Researcher: The target is cytochrome c from an Acidobacteriota bacterium: MKRFAKASEFVFLTFLLATGWAGLSASSAQAKEPASTVFDAKCAMCHAKDGSGNTPMGKNMKVPDFRSKAVQSKSNADLATIIEKGKGMMPQYGSQFSKEEINDMVAYIRKLGAKK

The starting nanobody, numbered sequentially like the target, is: QVKLQQSGGGLVQPGGSLRLSCAASESIFGRYAIGWYRQAPGNQRELVATIITGVNPGYADSVKGRFTISRDNAKNTVYLQMNNLEPGDTAVYYCNLYIEGPDGSSYEYWGQGTQVTVSS

Co-folded model of the target and the binder:
């Protein structure tokens, strides 16, 4: 066994039998923020955690309930555009979210809108 | 208890500028929203600009590109810079602070209001 390989590289390269990247994949590369966590941090002050809009800010801005036809009749592309570019008092999120993150939020909005 | 002290209103000609200030009596931490509302005679109060923790500022369509909301955390002060003012901007302007409490309750505070008049 080479001293250099033992000191820095040995354990991580050979100890992880499947590969070092398998451990990396399990420990770091899979850590995504759940859509619910992002929604609660960025959206819920106006939309409420349940998507009802029943917050002081949501009532002041007259935000629609996600269960409404006004929201659920919009296409995924229309909802994504509203999130990306904003609308009225709703700020744009395109500078903060990737396209994938916006689409994940659209799916979450559909999930909240399906609840009773 | 937080108190909001407003300043900076007045009379200005069309095309002019004003900066409104709203100073909080203490530092505000956590999740909060700060908003500027206005109310003209015979109208309902309307939200025109807002800053929310971790979110880009929001503006009403009627003021977009002309008004800018900002804050100075060291001074506990929020500003509304109003440029290219129009007679339709004439109103009493109010700052508002909304705070989410640790127990899930909410707290709301209003400034005293300041008159903005845009007239030739």
């Amino acid at each position: 066994m080479k001293r250099f390989a033992k000191a820095s590289e040995f354990v991580f390269l050979t100890f992880l039998l499947a590969t070092g990247w398998a451990g990396l994949s399990a420990s770091s590369a899979q850590a995504k923020e759940p859509a619910s966590t992002v929604f609660d941090a960025k959206c819920a002050m106006c939309h409420a955690k349940d998507g009802s809009g029943n917050t002081p800010m949501g009532k002041n801005m007259k935000v629609p309930d996600f269960r409404s036809k006004a929201v659920q009749s919009k296409s995924n592309a229309d909802l994504a555009t509203i999130i990306e570019k904003g609308k009225g008092m709703m700020p744009q999120y395109g500078s903060q979210f990737s396209k994938e993150e916006i689409n994940d939020m659209v799916a979450y909005i559909r999930k909240l809108g399906a609840k009773k | 208890q937080v108190k909001l002290q407003q300043s900076g209103g007045g009379l200005v000609q069309p095309g002019g500028s004003l900066r409104l200030s709203c100073a909080a009596s203490e530092s505000i931490f956590g999740r909060y929203a700060i908003g500027w509302y206005r109310q003209a005679p015979g109208n309902q109060r309307e939200l025109v600009a807002t800053i929310i923790t971790g979110v880009n500022p929001g503006y009403a369509d009627s003021v977009k590109g002309r008004f800018t909301i900002s804050r100075d955390n060291a001074k506990n002060t929020v500003y509304l810079q109003m440029n290219n003012l129009e007679p339709g901007d004439t109103a009493v302007y109010y700052c508002n602070l909304y705070i989410e409490g640790p127990d899930g309750s909410s707290y709301e505070y209003w400034g005293q209001g300041t008159q903005v008049t845009v007239s030739s």

Modeller: All structures and outcomes here are computed predictions, with no binding measurements behind them.

Researcher: What does R31A do in the nanobody's CDR1?

Modeller: It is predicted to diminish binding greatly. In the baseline, our best design so far, R31 hydrogen-bonds to the backbone of target D40. Alanine may be too small to reach that surface, although the mutant's placement is too uncertain to show its contacts.

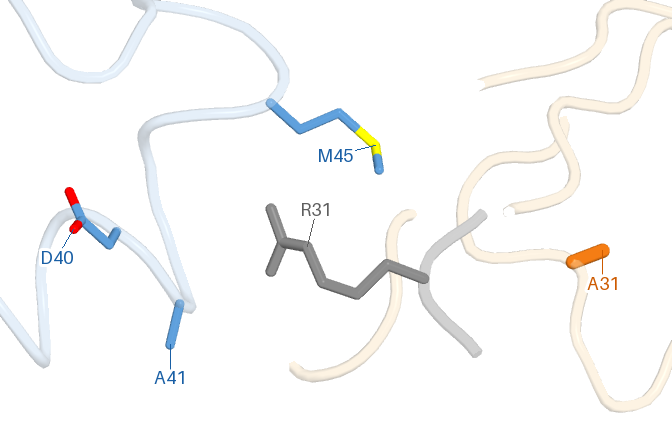
R31A overlaid on the baseline pose near target D40, A41 and M45, with the old side chain gray, the new one orange and target residues blue. Dashes in these pictures mark polar contacts in a single prediction; the text follows the consensus of the predictions, so the two can differ.

Researcher: And R31K together with E108D in CDR3?

Modeller: Predicted binding is weaker. Both keep their charge, but lysine has different hydrogen-bonding geometry for the target D40 backbone, and aspartate shortens a side chain that only grazes target N60. With no reliable pose, I can't assign the loss to either.

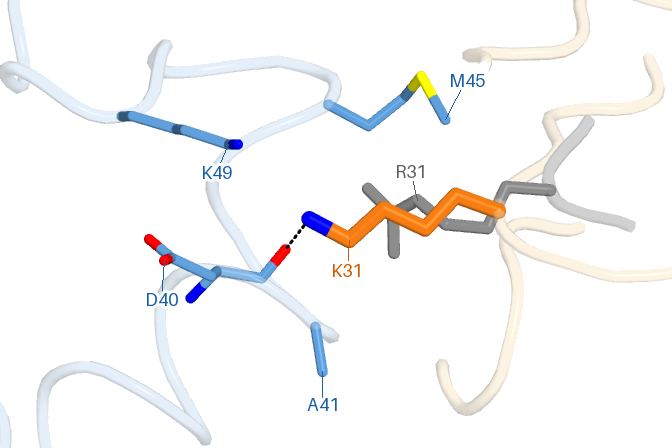
R31K beside target D40, A41, M45 and K49.

Researcher: How does E100F fare in CDR3?

Modeller: It scores far below the baseline. E100 rests against target M45, presumably through its carbon stem. Phenylalanine often suits methionine, but its rigid ring may not fit here. The model cannot place this mutant with confidence, so that is an inference.

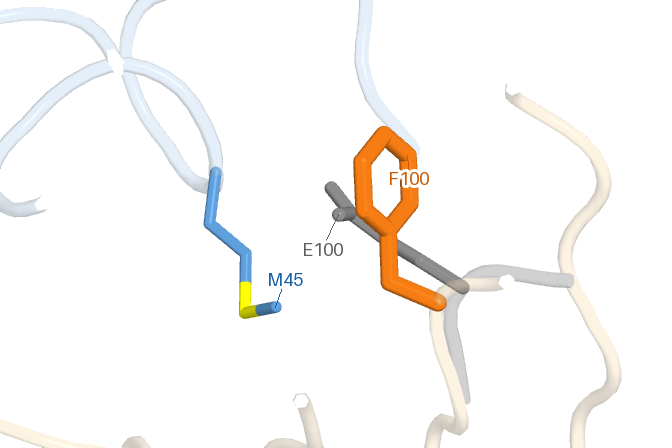
E100F overlaid on the baseline pose beside target M45.

Researcher: What about Y59K in CDR2?

Modeller: Predicted affinity decreases. Y59 only brushes target G88 and M89, and the mutant's pose is unresolved. A charge may be unwelcome beside the methionine, but such faint contacts explain little.

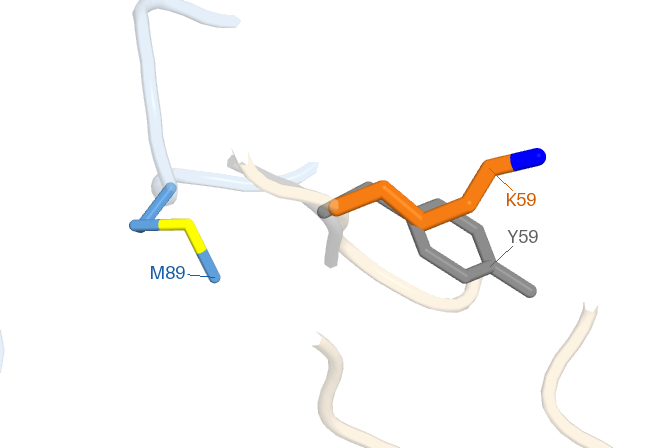
Y59K beside target M89.

Researcher: Suppose we combine R31L with G54E in CDR2.

Modeller: That mutant is inferior by the score and has no dependable pose. Leucine cannot make the arginine's hydrogen bond to target D40. G54 bonds to target K42 through its own backbone, and adding a side chain could restrict the loop shape that allows this. Either substitution might be responsible.

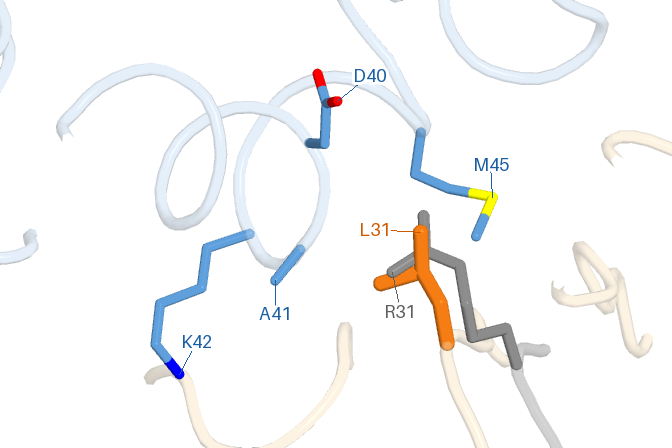
R31L near target D40, A41, K42 and M45.

Researcher: What happens with G54V plus Y98F in CDR3?

Modeller: The pair is predicted to diminish binding. Valine puts a branched side chain where the glycine backbone meets target K42. Phenylalanine keeps the ring with which Y98 lies against target M45, P56 and M57, but drops the hydroxyl. The pose is uncertain, and the effects can't be separated.

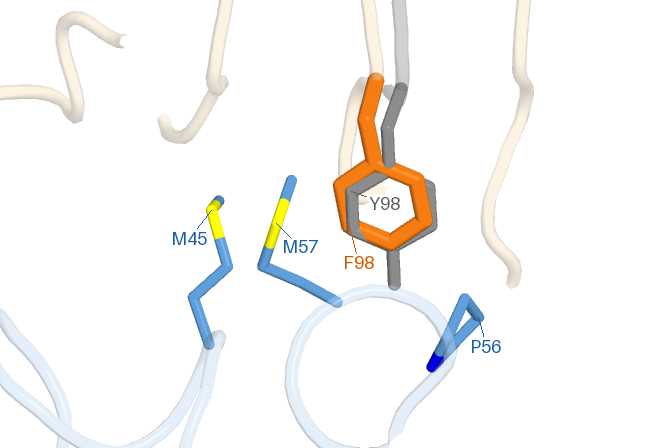
Y98F with target M45, P56 and M57.

Researcher: What does V55Y do in CDR2?

Modeller: Predicted binding is much weaker. V55 nestles against target K42, P91 and Y93. That niche probably suits a compact hydrophobic group better than a long aromatic one, though the model finds no convincing arrangement for the mutant.

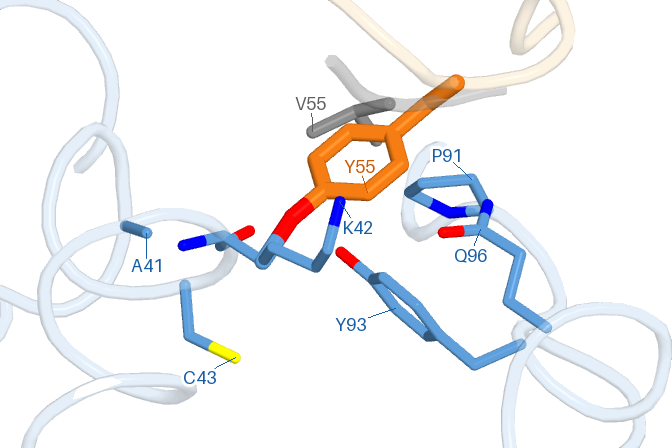
V55Y among target A41, K42, C43, P91, Y93 and Q96.

Researcher: How about R31Y with Y98H?

Modeller: It scores below the baseline. A ring replaces the flexible arginine that bonds to target D40, and a smaller, more polar ring replaces the tyrosine against target M45, P56 and M57. Either could disturb the fit, and there is no trustworthy pose to tell us which.

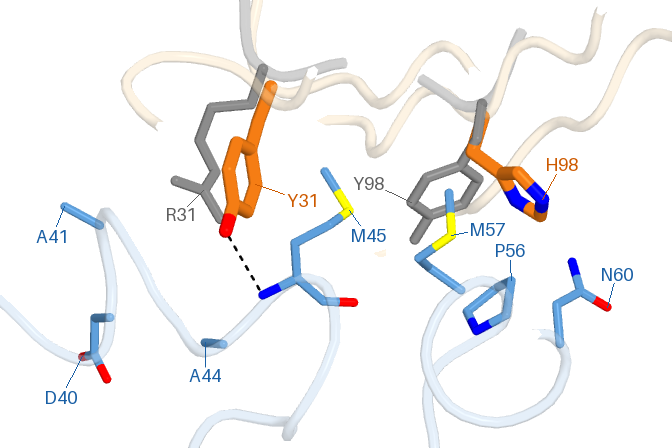
R31Y and Y98H near target D40, A41, A44, M45, P56, M57 and N60.

Researcher: And A33L in CDR1?

Modeller: Predicted affinity decreases sharply. A33 already touches target M57 with just a methyl group. The mutant's position is unclear, but I infer that leucine would crowd the methionine, however well their chemistry matches.

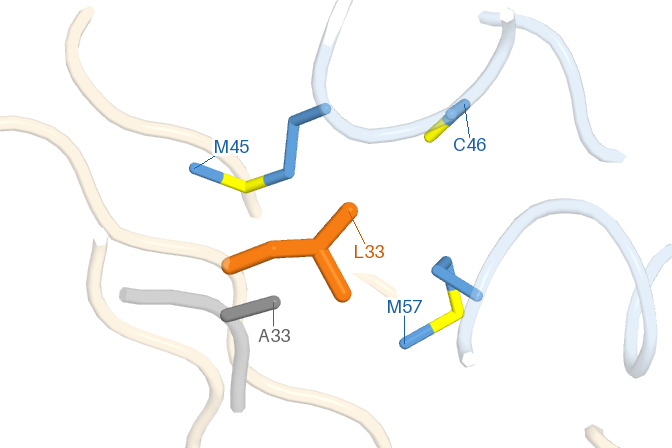
A33L beside target M45, C46 and M57.

Researcher: What comes of Y98E and E100L together?

Modeller: They are predicted to boost binding, and this mutant becomes the baseline. E98 retains the tyrosine's contact with target M45 and P56, and now hydrogen-bonds to the backbone of M57, where a carboxylate can accept a bond from the amide. L100 keeps the glutamate's contact with target M45 and extends to A44, a nonpolar patch that plausibly suits leucine. Both look useful, but neither is tested alone.

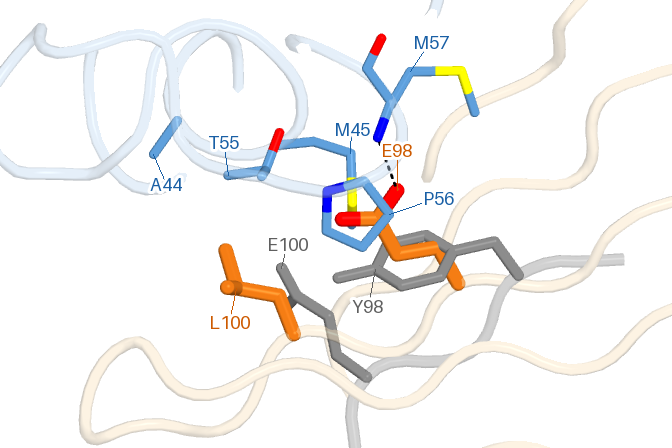
Y98E and E100L with target A44, M45, T55, P56 and M57.

Researcher: What is the effect of T53I in CDR2?

Modeller: Predicted binding is stronger, so I53 joins E98 and L100 in the baseline. Threonine and isoleucine both just skim target A41, so the contacts don't explain the gain. The larger, nonpolar side chain might help the loop hold its shape.

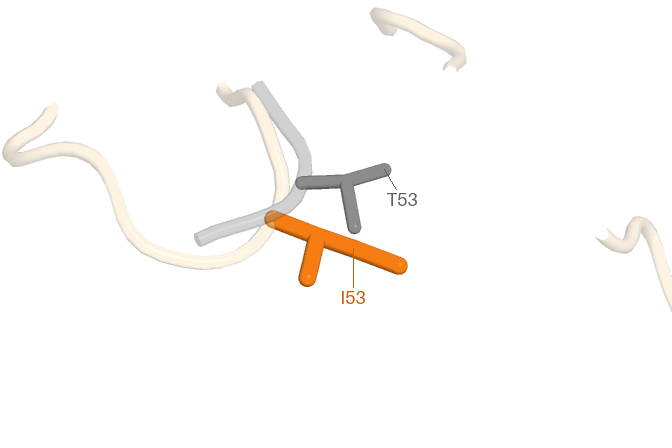
T53I, with no target residue near enough to be drawn.

Researcher: What about R31I with S106I in CDR3?

Modeller: That mutant is far inferior by the score. Baseline R31 lies against target D40 and A41 and bonds to the D40 backbone, whereas I31 makes no lasting contact. I106 keeps the serine's contact with target P56 and adds T55, but the nanobody's E98 loses M45. Extra contact in one place may come with a poorer fit elsewhere.

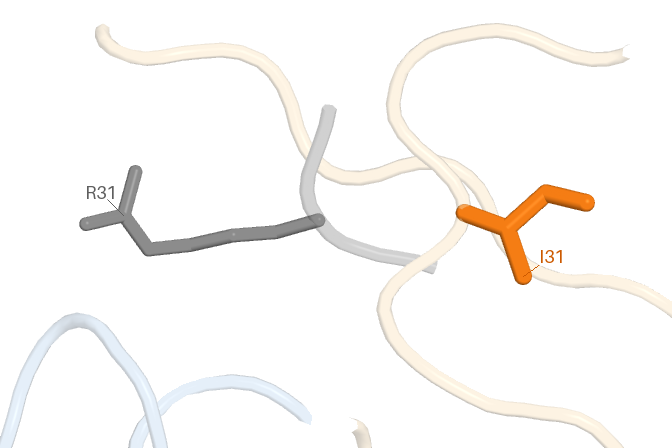
R31I with the earlier binder overlaid on the mutant's pose, and no target residue near enough to be drawn.

Researcher: How does I53S compare?

Modeller: Predicted affinity decreases greatly. Serine, like isoleucine, only grazes target A41, and the differences appear elsewhere. The nanobody's L47 gains contact with target M57, but its L100 loses A44, its K64 loses a hydrogen bond to the G88 backbone, and its P102 backbone loses one to K49. Isoleucine ranks above both threonine and serine, which suggests that nonpolar bulk here supports the interface indirectly.

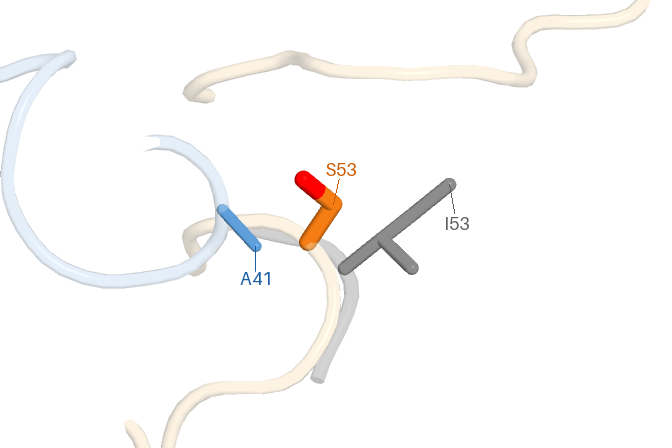
I53S beside target A41.

Researcher: And R31Y combined with E98K?

Modeller: It scores far below the baseline, with no settled pose. Tyrosine replaces the arginine against target D40 and A41. Lysine reverses the charge of a residue lying against target M45 and P56, and cannot accept a hydrogen bond from the M57 backbone. That is a plausible cost, but the tyrosine may contribute too.

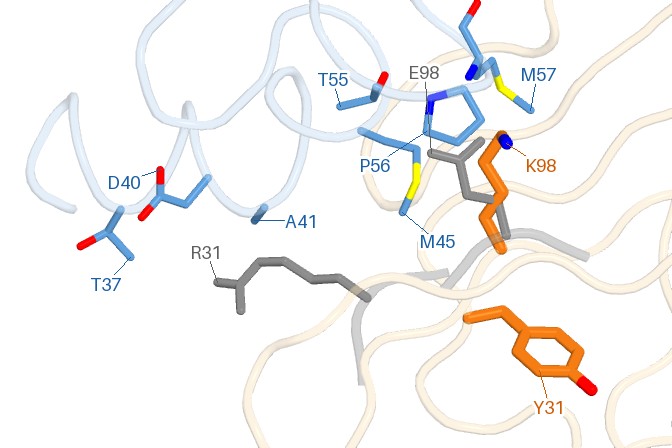
E98K and R31Y overlaid on the baseline pose near target T37, D40, A41, M45, T55, P56 and M57.

Researcher: What does R31I do alongside E108D?

Modeller: The combination is predicted to diminish binding severely. Isoleucine gives up the hydrogen bond to target D40. In this baseline E108 leans on target P56, which the shorter aspartate might not reach. The mutant can't be positioned reliably enough to check.

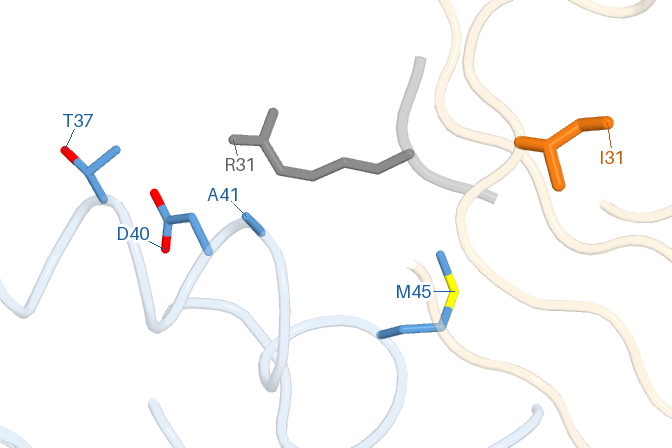
R31I overlaid on the baseline pose near target T37, D40, A41 and M45.

Researcher: And R31I by itself?

Modeller: Predicted binding is essentially unchanged, and the baseline keeps R31. I31 loses the hydrogen bond but still covers target D40 and A41, while the nanobody's L100 and G101 backbone pick up target K49. So the bond is dispensable in this background. The large losses with S106I or E108D therefore seem to come from those substitutions, or from their pairing with I31.

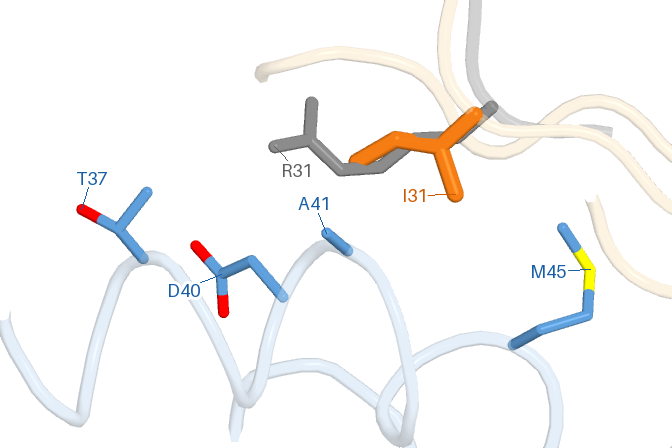
R31I beside target T37, D40, A41 and M45.

Researcher: What happens with I34M in CDR1 and G101E in CDR3?

Modeller: Predicted affinity increases, and both enter the baseline. Position 34 has no persistent target contact before or after, and E101, like the glycine, only brushes target K49. Elsewhere, the backbones of framework R45 and L47 gain hydrogen bonds to target N60, and L47 gains contact with target M57 as the nanobody's A33 loses it. Methionine might alter the nanobody's core, or glutamate might favor the nearby lysine's charge, but neither can take the credit alone.

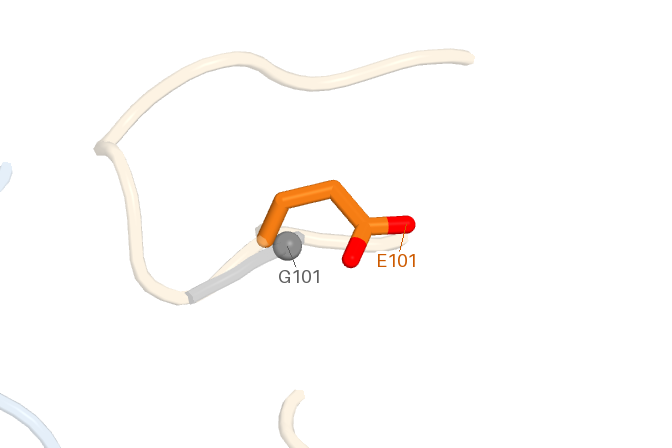
G101E, with no target residue near enough to be drawn.

Researcher: How does Y59L fare?

Modeller: It scores about level with the baseline, so Y59 stays. Leucine skims target G88 and M89 much as tyrosine does. The ring appears unnecessary, and the earlier lysine result may reflect a preference for an uncharged side chain.

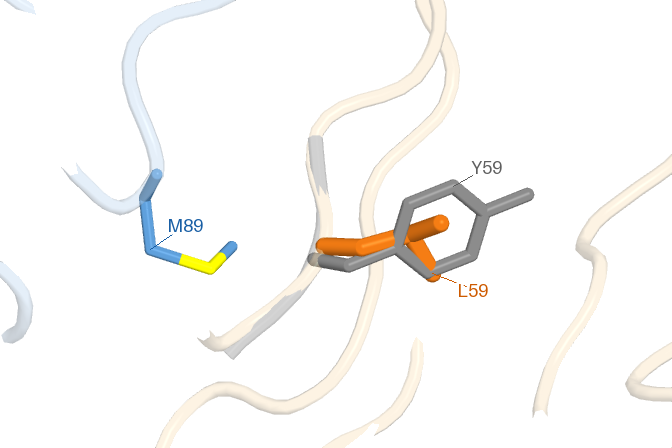
Y59L beside target M89.

Researcher: Which design comes out best overall?

Modeller: The one carrying I34M, T53I, Y98E, E100L and G101E. It scores far above the starting nanobody, and its interface is predicted with confidence.

Its sequence is: QVKLQQSGGGLVQPGGSLRLSCAASESIFGRYAMGWYRQAPGNQRELVATIIIGVNPGYADSVKGRFTISRDNAKNTVYLQMNNLEPGDTAVYYCNLEILEPDGSSYEYWGQGTQVTVSS

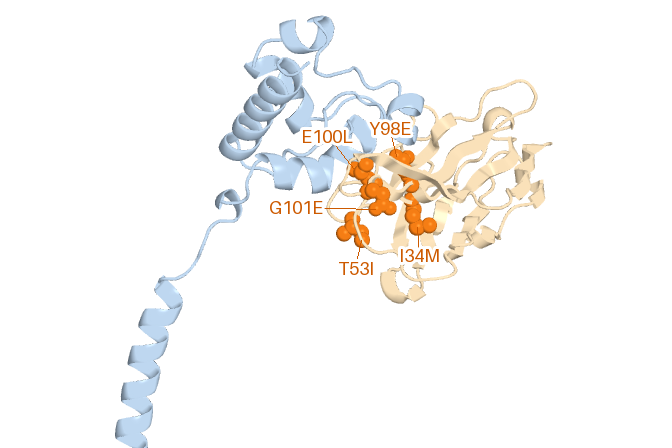
The final complex, with the target pale blue, the binder pale orange and side chains that differ from the start shown as orange spheres.

Researcher: What does this target want from a binder?

Modeller: The predictions favor close-fitting cover of its methionines. The nanobody's A33, I52, E98 and L100 meet target M45, its L47, T50 and E98 meet M57, and L47 also reaches M61 and M89. They favor a small residue at binder position 33 and a compact hydrophobe at 55, against target K42 and Y93. They also favor, as a pair, glutamate at 98 bonding to the target M57 backbone and leucine at 100 over A44 and M45.

Hydrogen bonds involving backbone atoms surround this patch. They link the nanobody's G54 to target K42, N56 to Q92, K64 to G88, P102 to K49, and R45 and L47 to N60. Binder position 31 takes arginine or isoleucine against target A41, and 59 takes tyrosine or leucine. Isoleucine at 53 and the M34 and E101 pair are favored despite little direct contact.

The substitutions to avoid on their own showing are alanine at 31, leucine at 33, serine at 53, tyrosine at 55, lysine at 59 and phenylalanine at 100. Replacing G54, or introducing K98, I106 or D108, is also disfavored, though only on evidence from combinations.